An isoleucine sits midway along a strand of our target, a sporulation protein from Candidatus Egerieicola, and a nanobody's CDR3 loop lies alongside it. The structures are computed, and we read each swap's effect from those predictions, with nothing measured.

The target: MTEPKTMMPHQLILEEKSRLSLTGVTGILSFDEACAVVETTLGQLTVEGQHLHIQKSDVETGDLVMDGQVNALSYKPLKKGGDGLLTRLLK

The starting nanobody: QVQLQESGGGLVQAGDSLRLSCAASGRTSRINMMGWFRQAPGKEREFVAASGRGTYYADSVKGRFTISRNNAKNTVYLQMNSLKPEDTAVYYCVASKFYLDGLTTKAEFWAYWGQGTQVTVSS

Structure prediction before any mutation:
């Protein structure tokens, strides 16, 4: 059991390819109806789909729930600071 | 779960400085970002500044406003220098348990809002 910074467990549960529930979320890096990029304690998650929407009721616990048609899920490892994915996207 | 309390608003003259403070209480251990929005009469809420992994500013306030944060006290500050009449607004403290790097200007991603403090800049 880790302290608050890194140590919320991460779970991903996808129901019927239409409701995605996440725990251990630390950031939302981008979000639209076709693509969401979410930072988790175990890596960066990209969600590709259609009609993606965030449900607000679950933000209190660091949980994130989104609805929509989920077509793909992919993880990338967490990046070190200074030369990360975010730095490249900001250019 | 998170309550935000602003202080430091008031009436000042153009060119003056003012410092806003906002303290968070409640379940504060996972607040990744704190910041400020403002709303002038008859206008939509607009982003002012935020502190998270870095600092973020609206173009209209860059060089005049400085955000800082004391994480041990869960408090964010907004130093407002060279105030102009167009800075007149209700200033809202905001907080998020998520980092919102590319989404700071979107009010709907900020889960926690203070009650607001009035800043009036007379010419």
């Amino acid at each position: 059991m880790t302290e608050p910074k890194t140590m919320m467990p991460h779970q991903l549960i996808l129901e019927e390819k239409s409701r995605l529930s996440l725990t251990g979320v630390t950031g939302i890096l981008s979000f639209d109806e076709a693509c969401a990029v979410v930072e988790t304690t175990l890596g960066q998650l990209t969600v590709e789909g259609q009609h993606l929407h965030i449900q607000k009721s679950d933000v209190e616990t660091g949980d994130l729930v989104m609805d929509g048609q989920v077509n793909a899920l992919s993880y990338k490892p967490l990046k070190k600071g200074g030369d990360g994915l975010l730095t490249r996207l900001l250019k | 779960q998170v309550q935000l309390q602003e202080s430091g608003g008031g009436l000042v003259q153009a060119g003056d400085s003012l410092r806003l403070s906002c303290a968070a209480s409640g379940r504060t251990s996972r607040i990744n970002m704190m910041g400020w929005f403002r709303q002038a009469p008859g206008k939509e809420r607009e982003f002012v500044a935020a502190s998270g992994r870095g600092t973020y500013y609206a173009d209209s306030v860059k060089g005049r406003f400085t955000i800082s944060r004391n994480n041990a006290k869960n408090t964010v500050y907004l130093q407002m220098n060279s105030l102009k009449p167009e800075d007149t607004a209700v200033y809202y403290c905001v907080a998020s348990k998520f980092y919102l790097d590319g989404l700071t200007t979107k009010a709907e991603f900020w889960a926690y809002w203070g009650q607001g403090t009035q800043v009036t800049v007379s010419s």

Numbering is sequential along each chain, rather than by an antibody scheme. Our isoleucine is the target's I28. All swaps are in the binder, and each variant is built on the running best, initially this starting design.

## Variant 1: F98H and D101V

Once F98H and D101V are introduced, predicted binding becomes much weaker. In CDR3, F98 rests against target V25 through I28, V59 and G62, while D101 only grazes the strand. Histidine may be too polar for that patch, but the variant has no reliable placement to inspect.

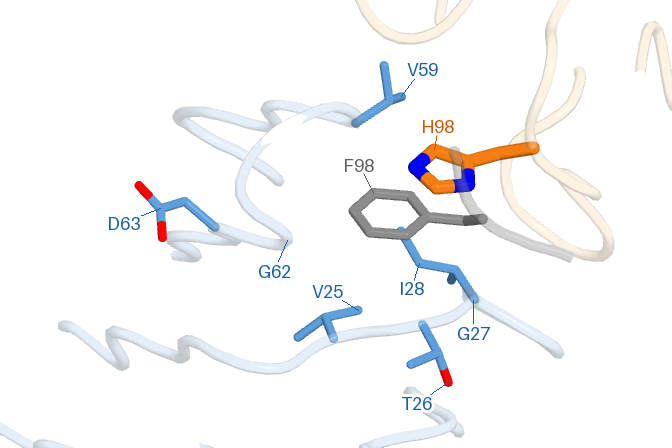
F98H near target V25, I28 and V59, with the old side chain gray, the new one orange and target residues blue. These views use one predicted model apiece and draw its polar contacts as dashes; the description keeps to bonds found in a majority of the models.

## Variant 2: R30N and L103F

We make two swaps, R30N and L103F, and the predicted outcome is a steep decline. CDR1's R30 hydrogen-bonds to the backbone of target E60, and CDR3's L103 lies on target I28, L29 and S30. The pose becomes uncertain, perhaps through lost reach at 30 or crowding at 103.

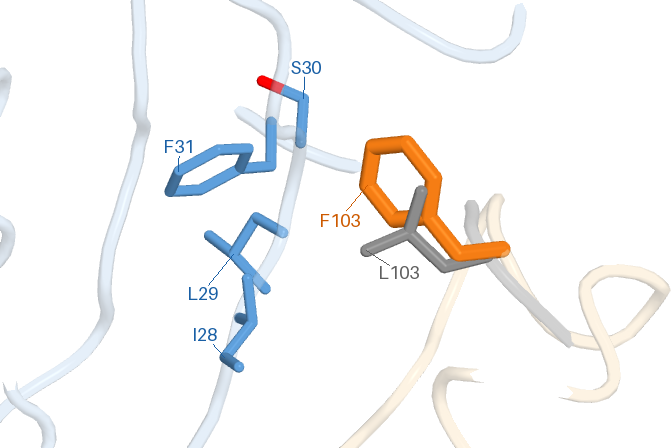
L103F, laid onto the earlier pose, near target I28 through F31.

## Variant 3: R53G and K97R

The thing to know about R53G with K97R is that it greatly weakens the modelled interaction. Glycine removes the salt bridge from CDR2's R53 to target E39, whereas CDR3's K97 only skims the target. The bridge is the likelier loss, though no dependable pose confirms it.

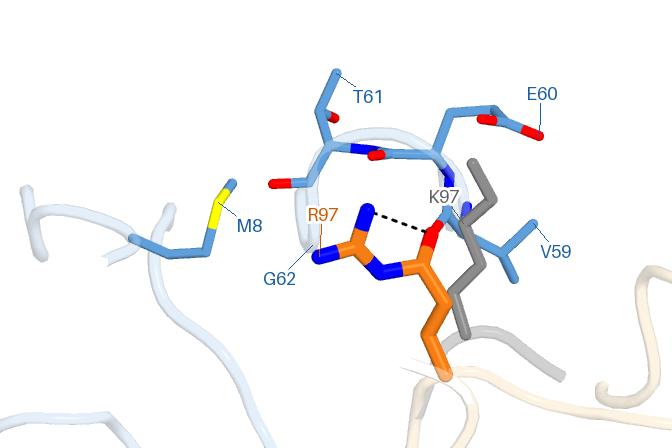
K97R near target V59, E60 and T61.

## Variant 4: R30Y and F98I

R30Y with F98I: a worse binder, by prediction. Tyrosine gives up the arginine's charge beside target E60, and isoleucine offers target V25 and V59 a branched chain instead of a flat ring. Either could matter, and the docking is unresolved.

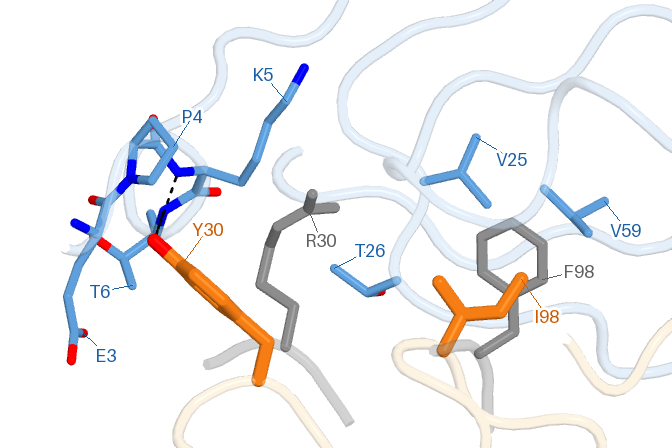
F98I and R30Y near target E3 through T6, V25 and V59.

## Variant 5: F98I and Y99F

With F98I and Y99F, computed engagement is reduced relative to the running best. Binder Y99 pairs backbone to backbone with target T26 and I28, which phenylalanine should also manage. Suspicion therefore falls on position 98, although the new contacts cannot be established.

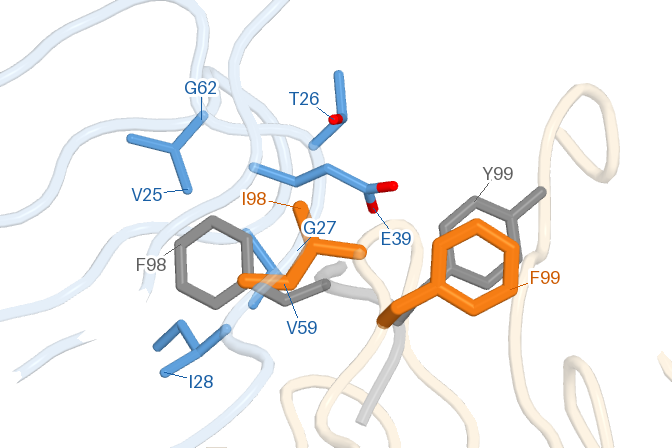
F98I and Y99F near target V25 through I28, E39 and V59.

## Variant 6: Y99L and Y112F

We annotate Y99L with Y112F as affinity-reducing in the prediction. CDR3's Y112 only brushes target E60. Leucine at 99 keeps the backbone groups that pair with the target strand, yet no clear pose emerges, so the ring at 99 or the hydroxyl at 112 may help.

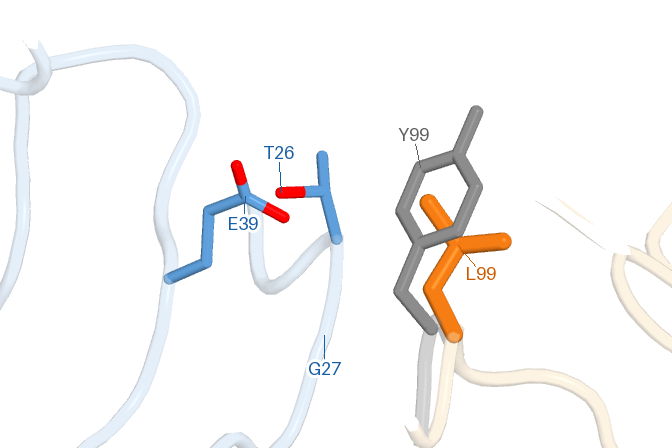
Y99L near target T26, G27 and E39.

## Variant 7: M33A and Y99D

Once M33A and Y99D go in, the expected binding is far weaker. CDR1's M33 has no lasting target contact, though it may support the loops. Aspartate at 99 could be repelled by the nearby target E39, but the complex is too uncertain to tell.

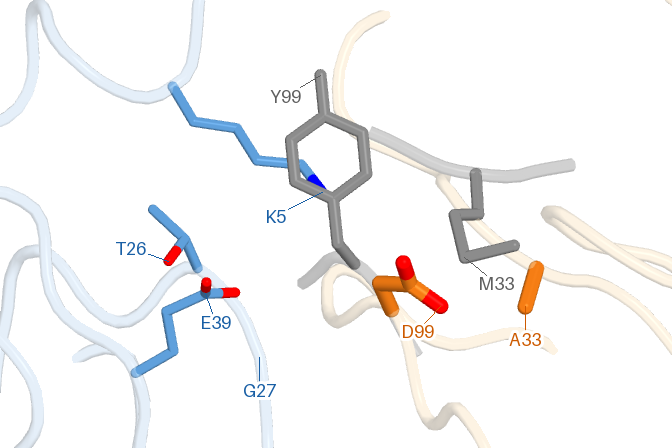
Y99D and M33A near target K5, T26, G27 and E39.

## Variant 8: S29N and F98M

Now we introduce S29N and F98M, and predicted binding drops sharply, without a settled pose. The binder's S29, in CDR1, makes no steady contact. Methionine at 98 is hydrophobic but flexible, which suggests that the patch around target V25 and V59 needs shape as well as greasiness.

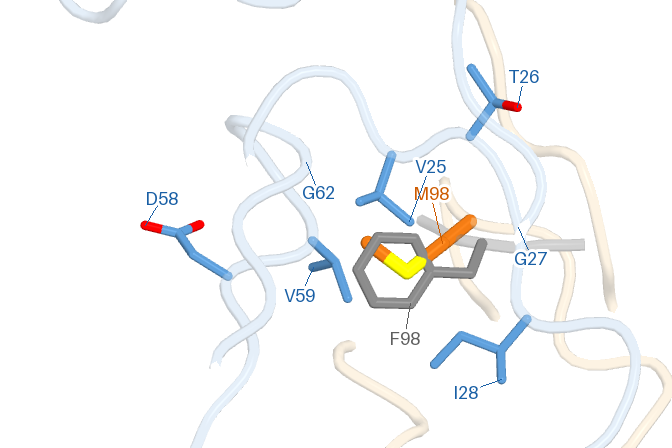
F98M near target V25 through I28, V59 and G62.

## Variant 9: R30S and L103R

What matters about R30S with L103R is that it severely weakens the computed interaction. Serine may fall short of target E60, and arginine brings a charge to where leucine covered target I28. We have no trustworthy pose to separate these explanations.

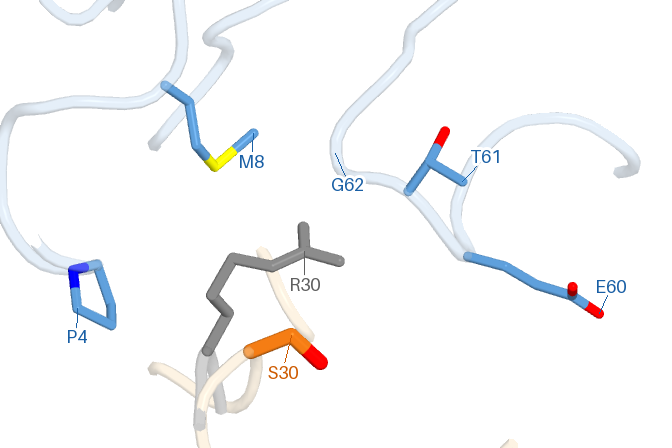
R30S, laid onto the earlier pose, near target E60, T61 and G62.

## Variant 10: K97L and L103V

K97L with L103V: a better predicted binder, and our new running best. L97 only grazes target V59, while V103 keeps target I28 and S30 and trades L29 for F31. Binder G102 and K106 gain hydrogen bonds to the backbones of target L29 and F31 respectively, and binder L100 meets I28, though binder N32 loses its bond to target T26. The smaller valine may let the loop settle along the strand.

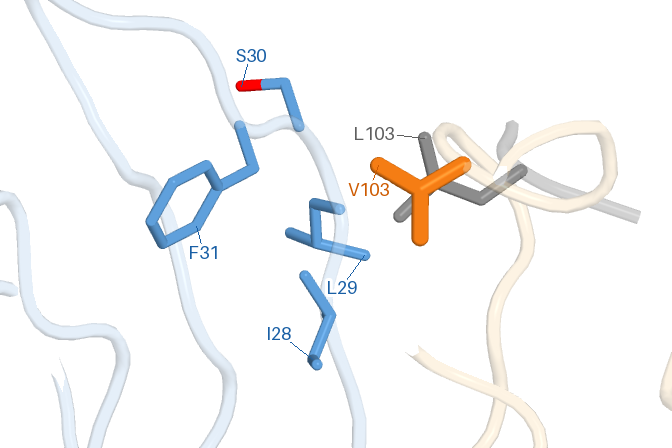
L103V near target I28 through F31.

## Variant 11: V103L and A111D

The modelled effect of V103L with A111D is reduced engagement. Leucine touches target L29 again, but the hydrogen bonds from binder G102 and K106 disappear. That fits valine seating the loop better. However, CDR3's position 111 now carries a charge near target S57 and the acidic D58, which could also contribute.

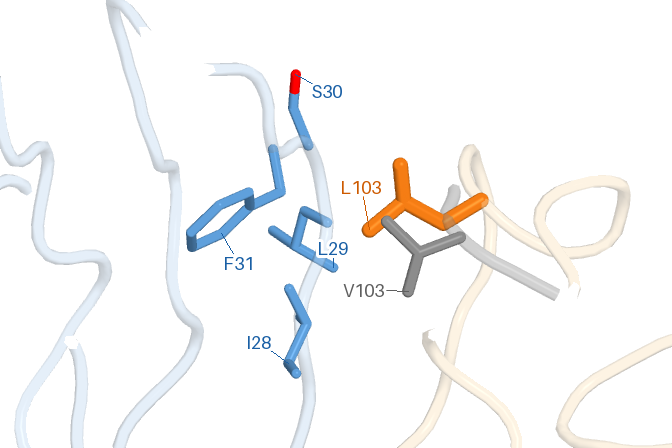
V103L near target I28 through F31.

## Variant 12: F98W and D101G

F98W with D101G is predicted to enhance affinity, and both swaps carry forward. Tryptophan keeps the phenylalanine's contacts with target V25, I28, G62 and L64, adds T26, G27, S57, V59 and D63, and hydrogen-bonds to the V25 backbone. Flexible G101 gains a backbone bond with target I28, while binder L100 loses its contact there. Binder L97 settles on target V59 and E60, and R30 forms a salt bridge with E60. Either swap could drive the gain.

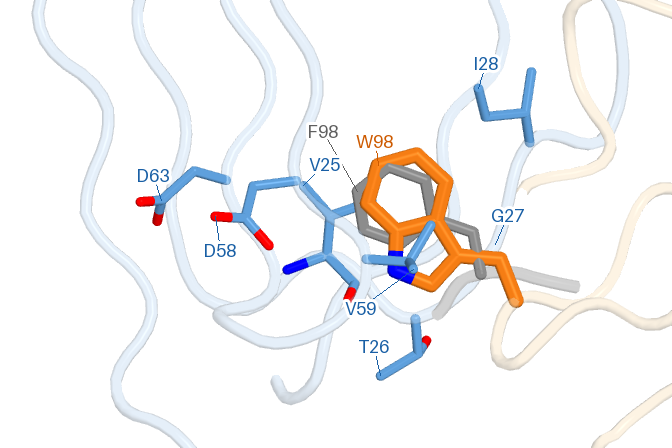
F98W near target V25 through I28, V59 and D63.

## Variant 13: R27W and S96T

Once R27W and S96T are introduced, predicted binding becomes much tighter, and this is now the running best. Neither old residue had a steady contact. W27, in CDR1, now leans on target E60, as does binder Y112, while CDR3's T96 brushes target V59. R30 loses its salt bridge, so enclosing this target loop may be worth more than pairing its charge.

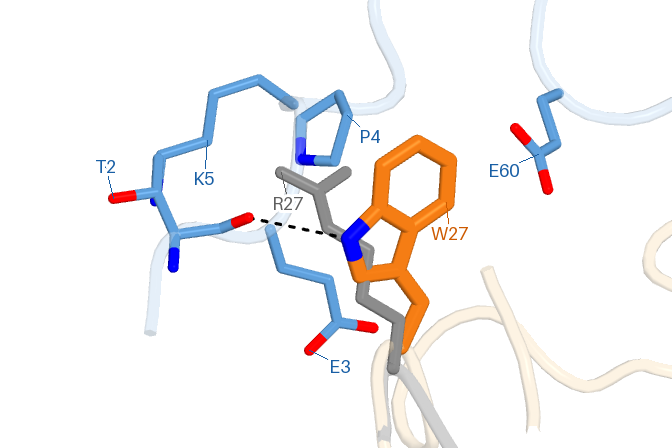
R27W near target T2 through K5 and E60.

## Variant 14: S29V and F109N

The next change is S29V with F109N, and the computed result is a large decline. Binder S29 only skims target E3, but CDR3's F109 covers target I28, F31 and I54. Small, polar asparagine would probably leave that hydrophobic cluster exposed, although the pose is unresolved.

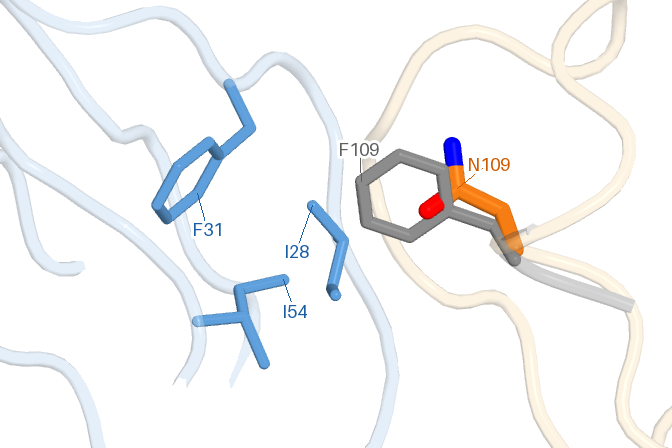
F109N, laid onto the earlier pose, near target I28, F31 and I54.

## Variant 15: Y99F and T104L

The thing to know about Y99F with T104L is that it leaves the predicted interaction about the same. F99 retains the backbone bonds with target T26 and I28 and the packing on L29, so the hydroxyl looks dispensable. CDR3's position 104 stays clear of the target either way. Neither swap is kept.

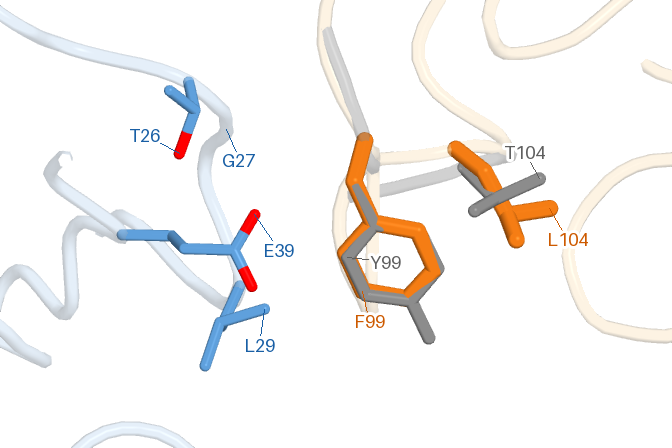
Y99F and T104L near target T26, G27, L29 and E39.

## Variant 16: R53D and W98E

R53D with W98E: a far worse binder in the model, with no convincing placement. Aspartate would face target E39 with a like charge, and glutamate would put a charge in the hydrophobic patch tryptophan fills. Either could account for the result.

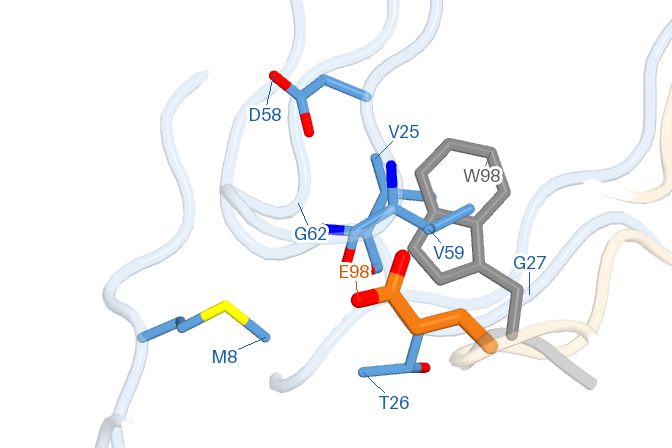
W98E, laid onto the earlier pose, near target V25, V59 and G62.

## Variant 17: W98H and Y99D

With W98H and Y99D, expected engagement falls far below the running best. Histidine has less surface to offer target V25 and V59, and aspartate removes the ring lying on target L29. The pose is unreliable, but both residues also appear in earlier variants that fare poorly.

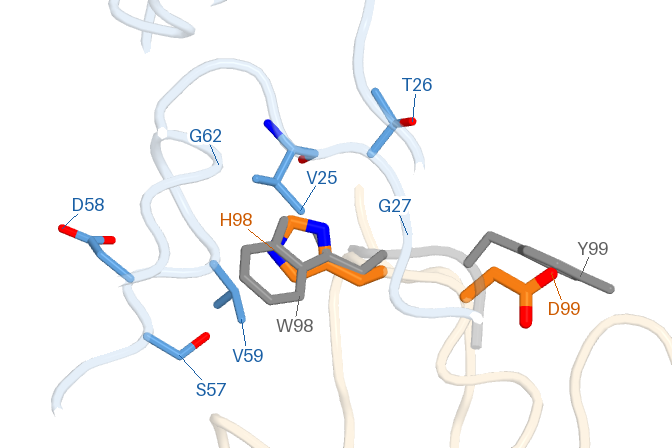
W98H and Y99D near target V25 through G27, V59 and G62.

## Variant 18: L97G and V103F

We mark L97G with V103F as strongly affinity-reducing in the prediction. Glycine gives up the side chain resting on target V59 and E60, and phenylalanine may crowd target I28, S30 and F31. With no firm pose, both remain suspects.

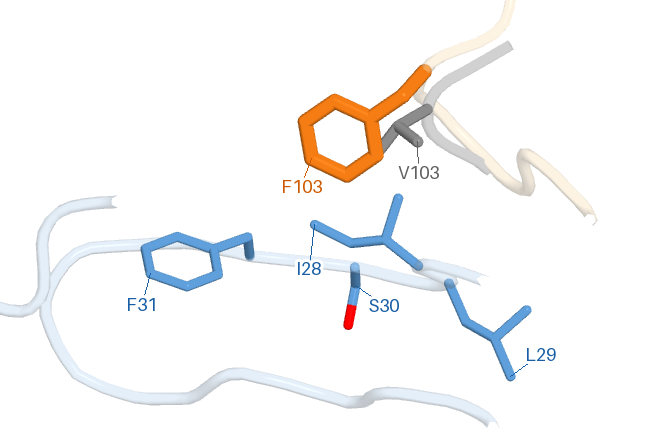
V103F near target I28 through F31.

## What the target wants

The overall best is variant 13, carrying R27W, S96T, K97L, F98W, D101G and L103V. It is predicted to bind far better than the start, with a confidently modelled interface.

Its sequence: QVQLQESGGGLVQAGDSLRLSCAASGWTSRINMMGWFRQAPGKEREFVAASGRGTYYADSVKGRFTISRNNAKNTVYLQMNSLKPEDTAVYYCVATLWYLGGVTTKAEFWAYWGQGTQVTVSS

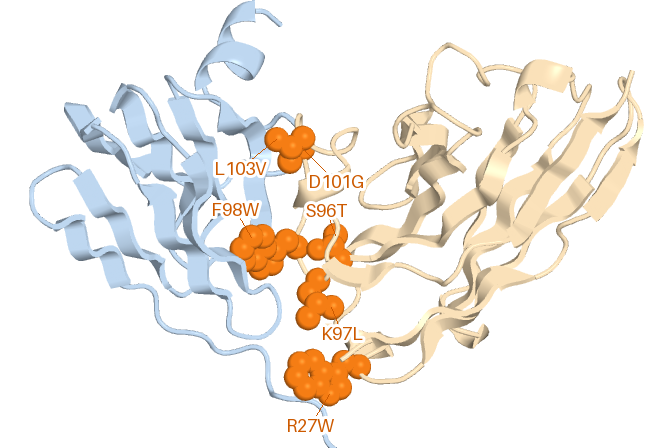
The final complex, with the target pale blue, the binder pale orange and side chains that differ from the start as orange spheres.

The predictions favor a CDR3 that follows the target strand from T26 to F31, bonding to its backbone through binder positions 99, 101, 102 and 106. They favor tryptophan at 98 between target V25 and V59, an aromatic ring at 99, glycine at 101, compact valine at 103, and F109 over target I28, F31 and I54. Binder W27, R30, L97 and Y112 surround target E60, and R53 supplies a positive charge opposite target E39.

They disfavor smaller or polar residues at 98 and 109, bulk at 103, and acids at 53, 98 or 99. Because every variant pairs two swaps, each of these preferences remains an inference.